# Fitting an antibody to a DUF6898 domain

The starting design is an antibody Fv whose heavy chain (HC) and light chain (LC) sit across strands, loops and a helix of the target, a DUF6898 domain-containing protein from a Rhodospirillales bacterium. Every structure and outcome here comes from structure prediction, with nothing measured at the bench.

Target: MEYKNVKLRKVYFEFHQVGRARKCVAIDPITGREITMVCAPGYSVSALKKMAARKLAYVIWKDREKRRQT

Starting design: VH: EVQLVESGGGLVQPGGSLRLSCAASGFTIKRREMSWVRQAPGKGLEWVATIDYKPSDIYYLDSVKGRFTISRDSSKNTLYLQMNSLRAEDTAVYYCAPLGGDDLVYWGQGTLVTVSS VL: DIQMTQSPSSLSASVGDRVTITCKASQNIKDDLAWYQQKPGKAPKTLIYLASRLQTGVPSRFSGSGSGTDFTLTISSLQPEDFATYFCLQYKSDKLTFGQGTKVEIK

Predicted structure:
Amino acid sequence: MEYKNVKLRKVYFEFHQVGRARKCVAIDPITGREITMVCAPGYSVSALKKMAARKLAYVIWKDREKRRQT
Amino acid sequence: EVQLVESGGGLVQPGGSLRLSCAASGFTIKRREMSWVRQAPGKGLEWVATIDYKPSDIYYLDSVKGRFTISRDSSKNTLYLQMNSLRAEDTAVYYCAPLGGDDLVYWGQGTLVTVSS
Amino acid sequence: DIQMTQSPSSLSASVGDRVTITCKASQNIKDDLAWYQQKPGKAPKTLIYLASRLQTGVPSRFSGSGSGTDFTLTISSLQPEDFATYFCLQYKSDKLTFGQGTKVEIK
């Protein structure tokens, strides 16, 4: 997937309890993009961070591809 | 429209204080790495301060450390630079910028700070 | 502190020329380098981040390359609007440093 070529300098994570759902927010402070992901039960914090970072990279890639087409 | 508007500059005597503001519109500065950069007349760019995701992630140019304070108010989408104990060498145009952000090609126009007797 | 040395300090070129500007870091900064353009009396404009990533809306004639200590900004075919001063910035360390700038003038 071409979004795997997105370089992330650093990513910050927040975990929030929202009702019964646990959510992970991943933030790239360079681009200002962030995503929120529902934390599936049974995953380690390390695994959830990797999953959230991949989703963030995809969102950044998608936004860049949209701008390239215009 | 994405904009950054700096304000609060002016003429001040050495030892004085000024507070600069940078109002952002069209994007949020919350959790974004934001910086102040200055340029003395006829000179190059000089980084002054950066505030990152967490309040503990604040960094300063050595010559301003202890005199300047960077902060942000996410509810007003505004970055600040409190400048105390101003010196003649602090005279410059001050810009705010999200260094490296891909949604903001142009920085703001800057605000001029002149420190002279 | 990390020192950034730009070369050359100035250059003269004609429209259509290929222009290269270099920055050398005093220590390894991986890809944590950006390039900026500034025209007289104007605020700087972001061109490149992470050494090689073109900022949205910047013409494709601009490109960045390098990693570690040696970095290059290239303009493949100089246009009239490209006559400006160019700065590199390292943001690997806590204390950011700009190169001294490279003025690109019309020949």

Numbering runs sequentially along each chain. Antibody residues carry HC or LC, and all others belong to the target.

CDR-H1 and CDR-H2 cover Tyr12, Glu14 and Ile27, with CDR-H1 also following the Pro29–Thr31 loop. CDR-H3 offers acids to Arg33 and Arg64, while the light chain meets Lys7, Arg9 and the helix bearing Arg64 and Arg67. Each design makes one or more swaps in the template, the best design so far.

## The strands and neighbouring loops

Problem: What comes of swapping HC Arg31 to Tyr in CDR-H1 and HC Tyr53 to Trp in CDR-H2?

Solution: The design scores below the template, and its pose is uncertain. HC Arg31 normally forms salt bridges with Glu14 and Glu34, and HC Tyr53 hydrogen-bonds to Glu14. Tyrosine lacks the charge and tryptophan the hydroxyl, so either swap could be responsible.

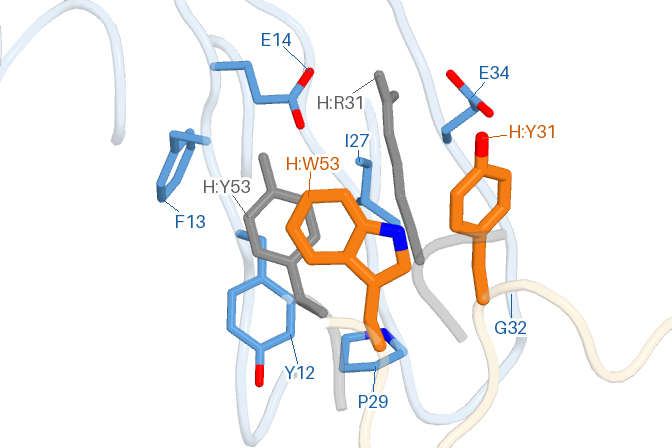
HC Arg31 to Tyr and HC Tyr53 to Trp near Tyr12, Glu14 and Glu34, with old side chains gray, new ones orange and target residues blue. Each close-up shows one of several predicted models, with close polar atoms joined by dashes; a bond that most other predictions lack is treated as absent in the text.

Problem: How does LC Asp32 to Phe, in CDR-L1, fare?

Solution: It scores above the template and replaces it. The aspartate's salt bridge to Arg9 gives way to a ring lying against Lys7, Leu8 and Arg9. Lysine and arginine have long hydrocarbon stems, and covering these probably matters more here than pairing charges.

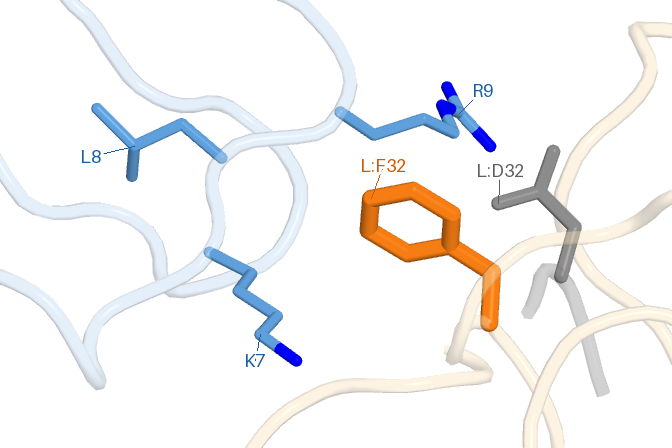
LC Asp32 to Phe beside Lys7, Leu8 and Arg9.

Problem: What about HC Arg32 to Glu, in CDR-H1, with HC Tyr53 to Met?

Solution: This scores far below the template, with no reliable placement. HC Arg32 donates hydrogen bonds to the backbone of Pro29 and Ile30, which glutamate cannot do. Methionine gives up both the ring against Tyr12 and the bond to Glu14. Either loss may contribute.

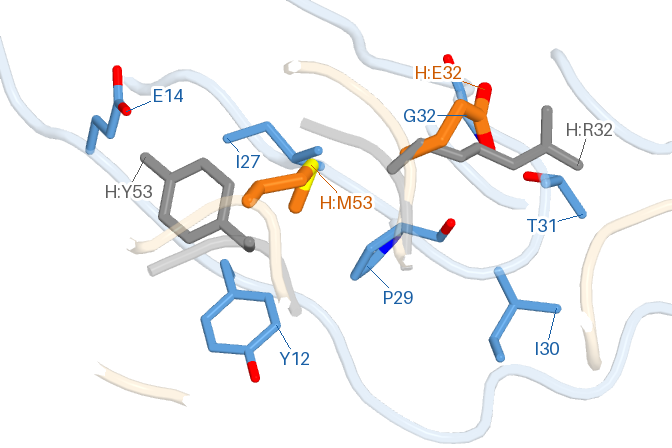
HC Arg32 to Glu and HC Tyr53 to Met, overlaid on the template's pose near Glu14, Pro29 and Ile30.

Problem: And HC Arg31 to Val with HC Arg32 to Ser?

Solution: The pair falls far below the template, and the prediction cannot settle on a pose. These short, neutral side chains presumably cannot replace the arginines' reach to Glu14, Glu34 and the loop backbone.

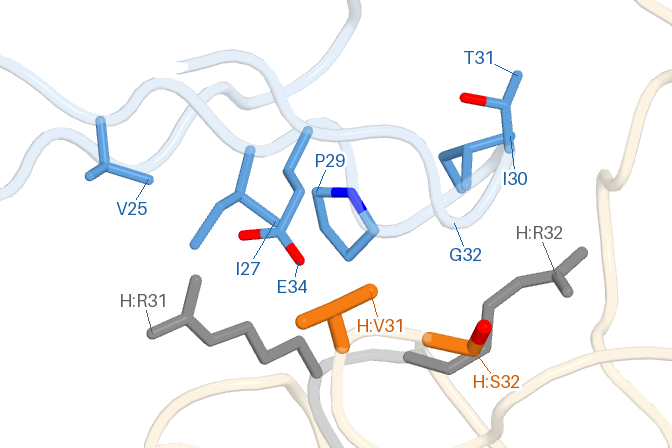
HC Arg31 to Val and HC Arg32 to Ser near Ile27, Ile30 and Glu34.

## CDR-H2 and the light-chain edge

Problem: What follows from HC Asp52 to Val (CDR-H2), LC Tyr49 to Asp (framework) and LC Ser93 to Gln (CDR-L3)?

Solution: The design scores level with the template, which stays. HC Val52 trades salt bridges to Arg9 and Lys10 for nonpolar contact with Tyr12 and Pro29. LC position 49 loses its faint contact with Arg64, and LC position 93 still only grazes Arg9. A new bridge from LC Asp94 to Arg9 may compensate.

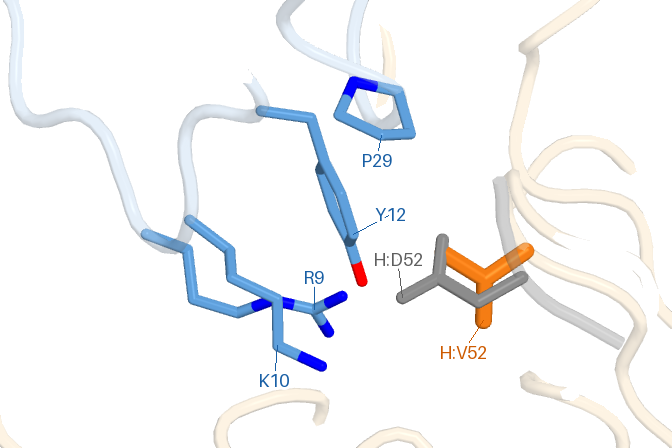
HC Asp52 to Val among Arg9, Lys10, Tyr12 and Pro29.

Problem: Where do LC Arg53 to Phe (CDR-L2) and LC Leu96 to Pro (CDR-L3) leave things?

Solution: About even, so the template stands. LC Phe53 gives up a hydrogen bond to the Asn5 backbone, but removes a positive charge near Arg64 and rests against Arg64 and Arg68. The proline loses only a glancing contact with Arg9.

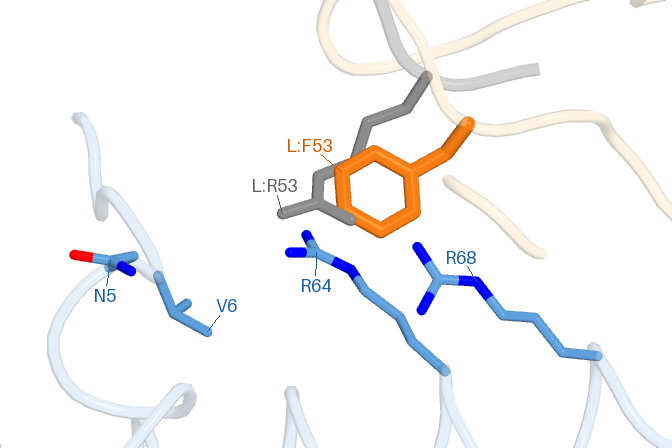
LC Arg53 to Phe near Asn5, Arg64 and Arg68.

Problem: How do HC Asp52 to Ser and HC Lys54 to Arg, both in CDR-H2, compare?

Solution: Together they score above the template and are carried forward. The serine drops the bridges to Arg9 and Lys10 and just brushes Pro29. HC Arg54 lies against Tyr12, which the lysine hardly reached. Arginine's flat, charged tip suits aromatic rings, a plausible benefit, though neither swap is tested alone.

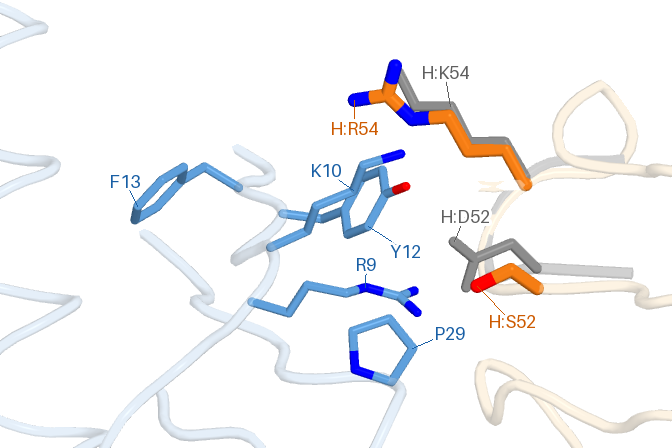
HC Asp52 to Ser and HC Lys54 to Arg around Lys10, Tyr12 and Pro29.

## The Thr31 loop and the helix

Problem: What is the effect of HC Arg32 to Tyr with LC Leu50 to Val, in CDR-L2?

Solution: This design scores above the template and takes over. HC Tyr32 covers Thr31 and Gly32 without the arginine's bond to the Ile30 backbone. LC Val50 settles against Arg64, which leucine only skimmed. Elsewhere, HC Tyr59 gains a hydrogen bond to Lys10, while HC Arg31 loses its bridge to Glu14. The credit cannot be divided.

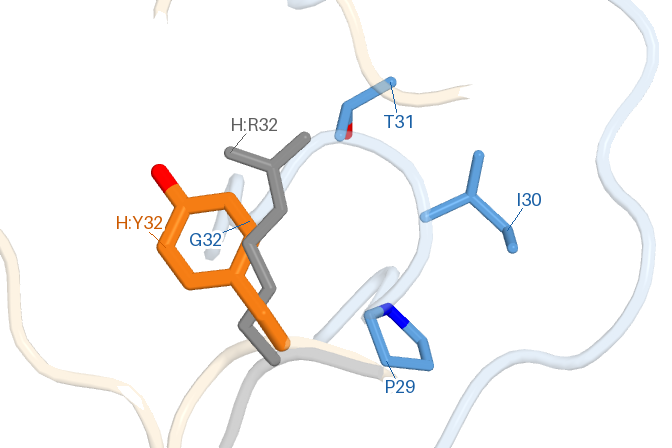
HC Arg32 to Tyr along Pro29, Ile30, Thr31 and Gly32.

Problem: Does LC Lys92 to Arg, in CDR-L3, change anything?

Solution: The score holds steady, as does the template. Both side chains are positive, and both make only passing contact with Arg9.

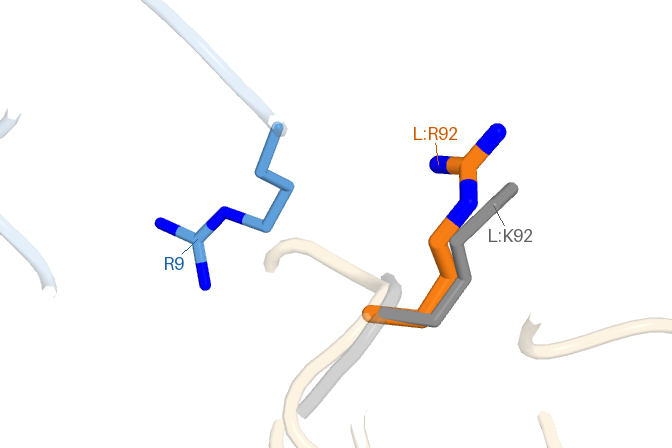
LC Lys92 to Arg near Arg9.

Problem: What happens with HC Tyr53 to Leu, HC Asp57 to Met (CDR-H2) and HC Asp102 to Glu (CDR-H3)?

Solution: The trio scores below the template. HC Leu53 keeps nonpolar contacts but loses the hydrogen bond to Glu14, and HC Met57 loses the one to Tyr12. HC Glu102 preserves the bridges to Arg64 and Arg67, making the CDR-H2 swaps the likelier cause.

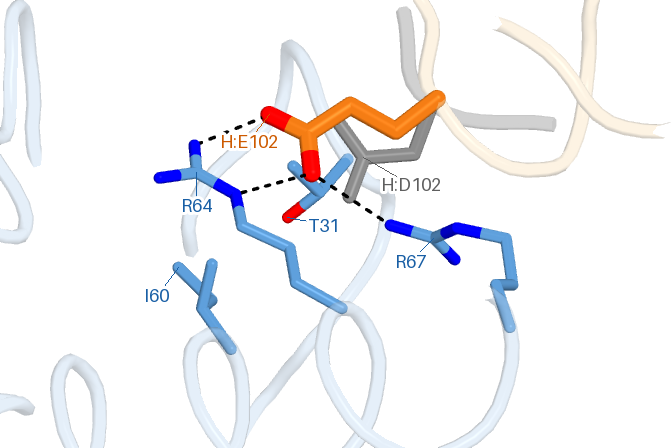
HC Asp102 to Glu beside Thr31, Arg64 and Arg67.

Problem: What if HC Asp102 to Glu comes with HC Tyr32 to Arg and LC Arg53 to Phe?

Solution: Scoring above the template, this combination becomes the new one. HC Arg32 again bonds to the loop backbone, and HC Arg31 regains Glu14. HC Glu102 keeps the aspartate's partners. LC Phe53 surrenders a bridge to Glu65 and a bond to the Arg64 backbone, but lies against Arg64 and Arg68 without repelling them. No single swap can claim the gain.

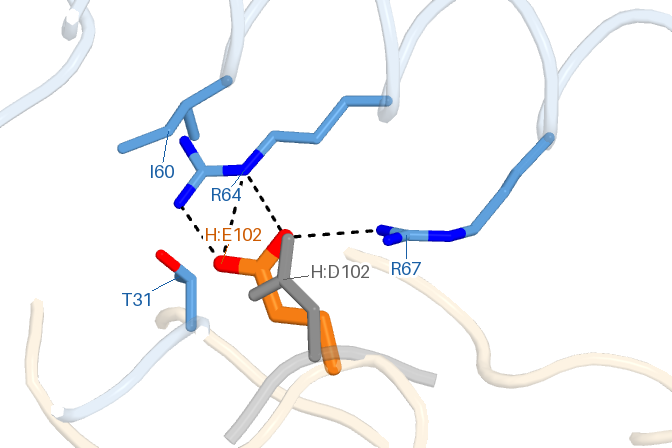
HC Asp102 to Glu near Thr31, Ile60, Arg64 and Arg67.

Problem: How does HC Arg32 to Tyr do alongside LC Asp31 to Ala, in CDR-L1?

Solution: It lands below the template. The tyrosine still covers Thr31 and Gly32, but the bonds to the loop backbone disappear, as does HC Arg31's bridge to Glu14. The alanine loses the aspartate's slight contact with Asn5 and Lys7. Both swaps may contribute.

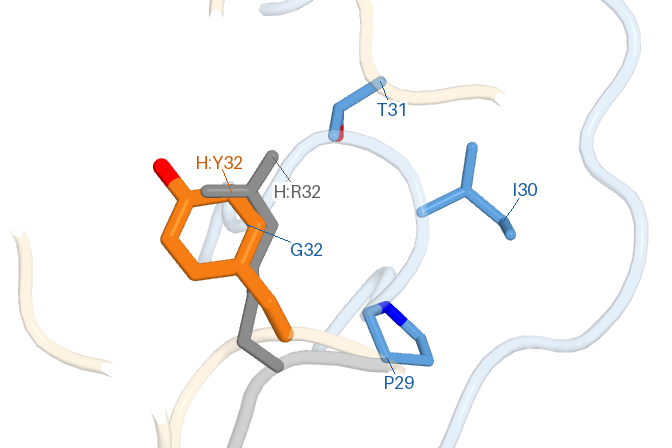
HC Arg32 to Tyr facing Pro29, Ile30 and Thr31.

Problem: What do HC Leu99 to Ile and HC Glu102 to Gln, both in CDR-H3, yield with LC Phe53 to Arg?

Solution: The result scores below the template. The glutamine touches Arg67 but forfeits the bridges to it and Arg64. LC Arg53 recovers Glu65 while bringing a like charge near Arg68. HC Ile99, like leucine, scarcely meets Ile30. Making the antibody more positive beside this basic helix is the probable cost.

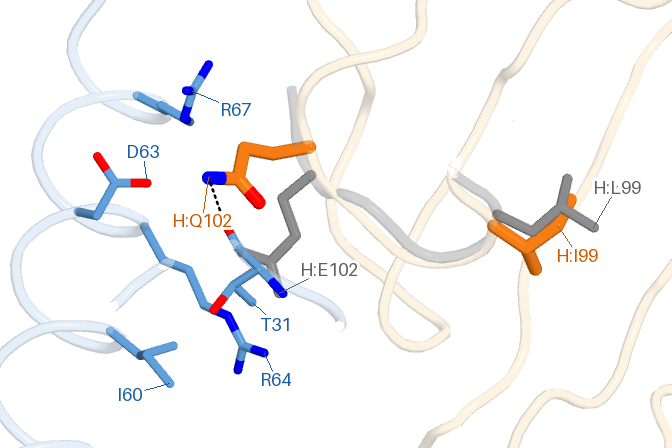
HC Glu102 to Gln and HC Leu99 to Ile near Thr31, Arg64 and Arg67.

## Around Lys7 and Arg9

Problem: What does LC Asp31 to Ser do by itself?

Solution: It scores below the template. The aspartate only brushes Asn5 and Lys7, and serine makes no lasting contact, so contacts explain little. Longer-range attraction to Lys7 may matter, which would also fit the alanine design.

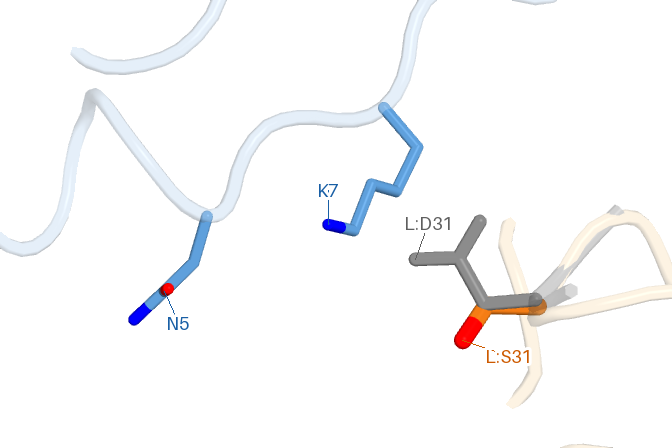
LC Asp31 to Ser near Asn5 and Lys7.

Problem: How do HC Arg32 to Tyr, HC Gly100 to Ser (CDR-H3) and LC Leu96 to Tyr work together?

Solution: The template stays, as this design scores below it. HC Ser100 and LC Tyr96 remain marginal, near Ile30 and Arg9. HC Tyr32 again comes with the loss of the loop backbone bonds and HC Arg31's bridge to Glu14. That makes it a suspect, although it appeared in an earlier improvement.

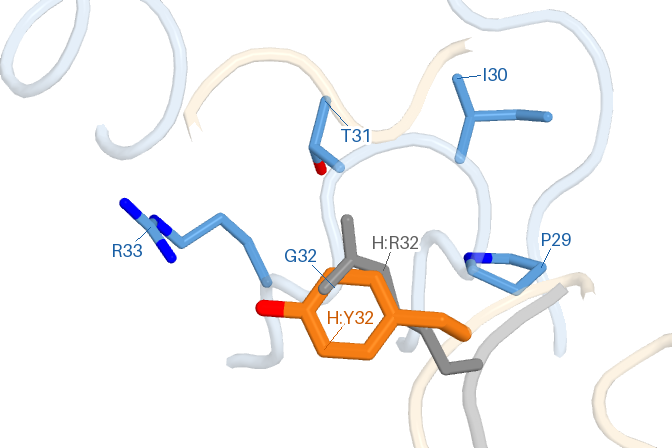
HC Arg32 to Tyr beside Pro29, Ile30, Thr31 and Gly32.

Problem: What about LC Phe32 to Leu?

Solution: The two score alike, and the template keeps phenylalanine. Leucine lets go of Lys7 and Leu8 but stays against Arg9, suggesting that nonpolar cover for Arg9 counts more than aromaticity.

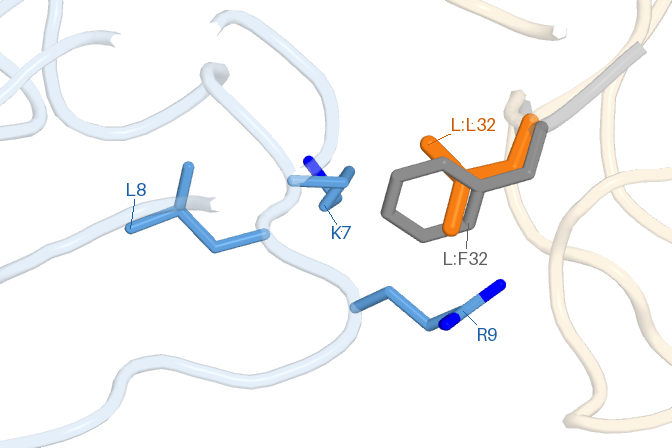
LC Phe32 to Leu beside Lys7, Leu8 and Arg9.

Problem: Where does HC Tyr53 to Trp rank with LC Asp94 to Leu, in CDR-L3?

Solution: It scores below the template. Tryptophan still meets Tyr12, Glu14 and Ile27, but loses Pro29 and the hydrogen bond to Glu14. LC Leu94 exchanges a salt bridge with Lys10 for contact with Arg9. Either missing polar interaction could explain the drop.

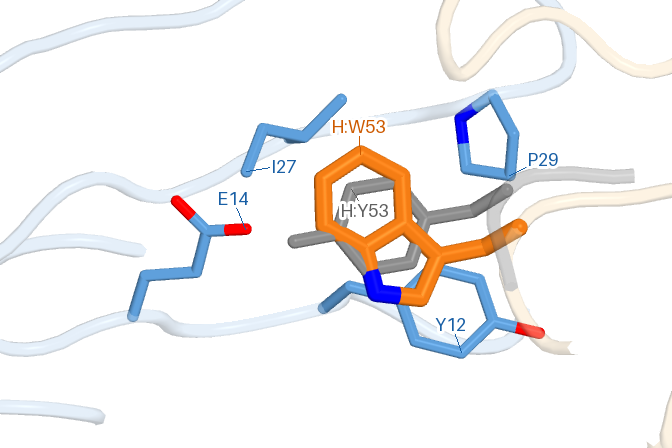
HC Tyr53 to Trp among Tyr12, Glu14, Ile27 and Pro29.

Problem: What results from LC Phe53 to Glu, LC Lys92 to Trp and LC Leu96 to Glu?

Solution: The design roughly matches the template and is not adopted. LC Glu53 stays against Arg64 and forms a bridge to Arg68. LC Trp92 draws closer to Arg9, adding a backbone hydrogen bond, while LC Glu96 loses touch with it. The added contacts bring no net gain.

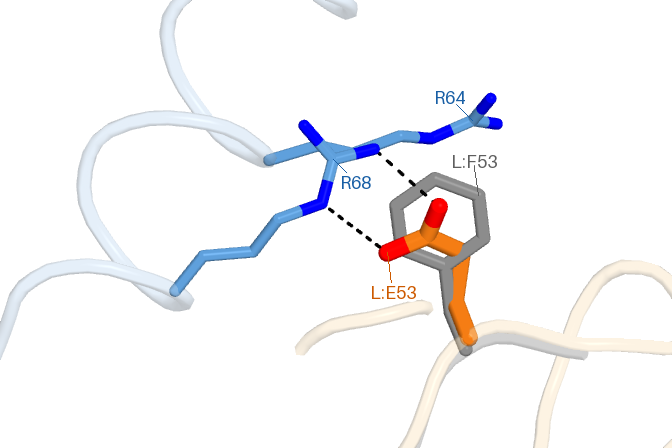
LC Phe53 to Glu beside Arg64 and Arg68.

## What the target wants

The best design scores far above the start and has a confidently predicted interface. It carries HC Ser52, HC Arg54, HC Glu102, LC Phe32, LC Val50 and LC Phe53, with HC Arg32 restored.

Best design: VH: EVQLVESGGGLVQPGGSLRLSCAASGFTIKRREMSWVRQAPGKGLEWVATISYRPSDIYYLDSVKGRFTISRDSSKNTLYLQMNSLRAEDTAVYYCAPLGGEDLVYWGQGTLVTVSS VL: DIQMTQSPSSLSASVGDRVTITCKASQNIKDFLAWYQQKPGKAPKTLIYVASFLQTGVPSRFSGSGSGTDFTLTISSLQPEDFATYFCLQYKSDKLTFGQGTKVEIK

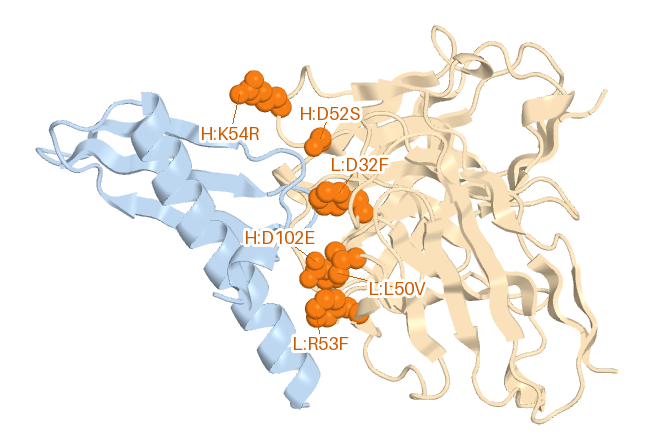
The whole complex, with the target pale blue, the antibody pale orange and side chains that differ from the start as orange spheres.

On the heavy chain, the predictions favor HC Arg31 for Glu14 and Glu34, and HC Arg32 for the Pro29–Ile30 backbone, with tyrosine a context-dependent alternative there. HC Tyr53 combines a ring for Tyr12 and Ile27 with a hydroxyl for Glu14, while HC Arg54 and HC Asp57 also engage Tyr12. An acid at HC position 102 suits Arg64 and Arg67.

On the light chain, they favor phenylalanine or leucine at position 32 against Arg9, and aspartates at positions 31 and 94 near Lys7 and Lys10. LC Val50 and LC Phe53 cover the helix arginines, with glutamate apparently tolerated at the latter position.

The predictions argue against removing both CDR-H1 arginines, replacing HC Tyr53, neutralizing LC Asp31 or adding net positive charge beside the helix. Of these, only the LC Asp31 effect is shown by a lone swap, and the rest are inferred from combinations.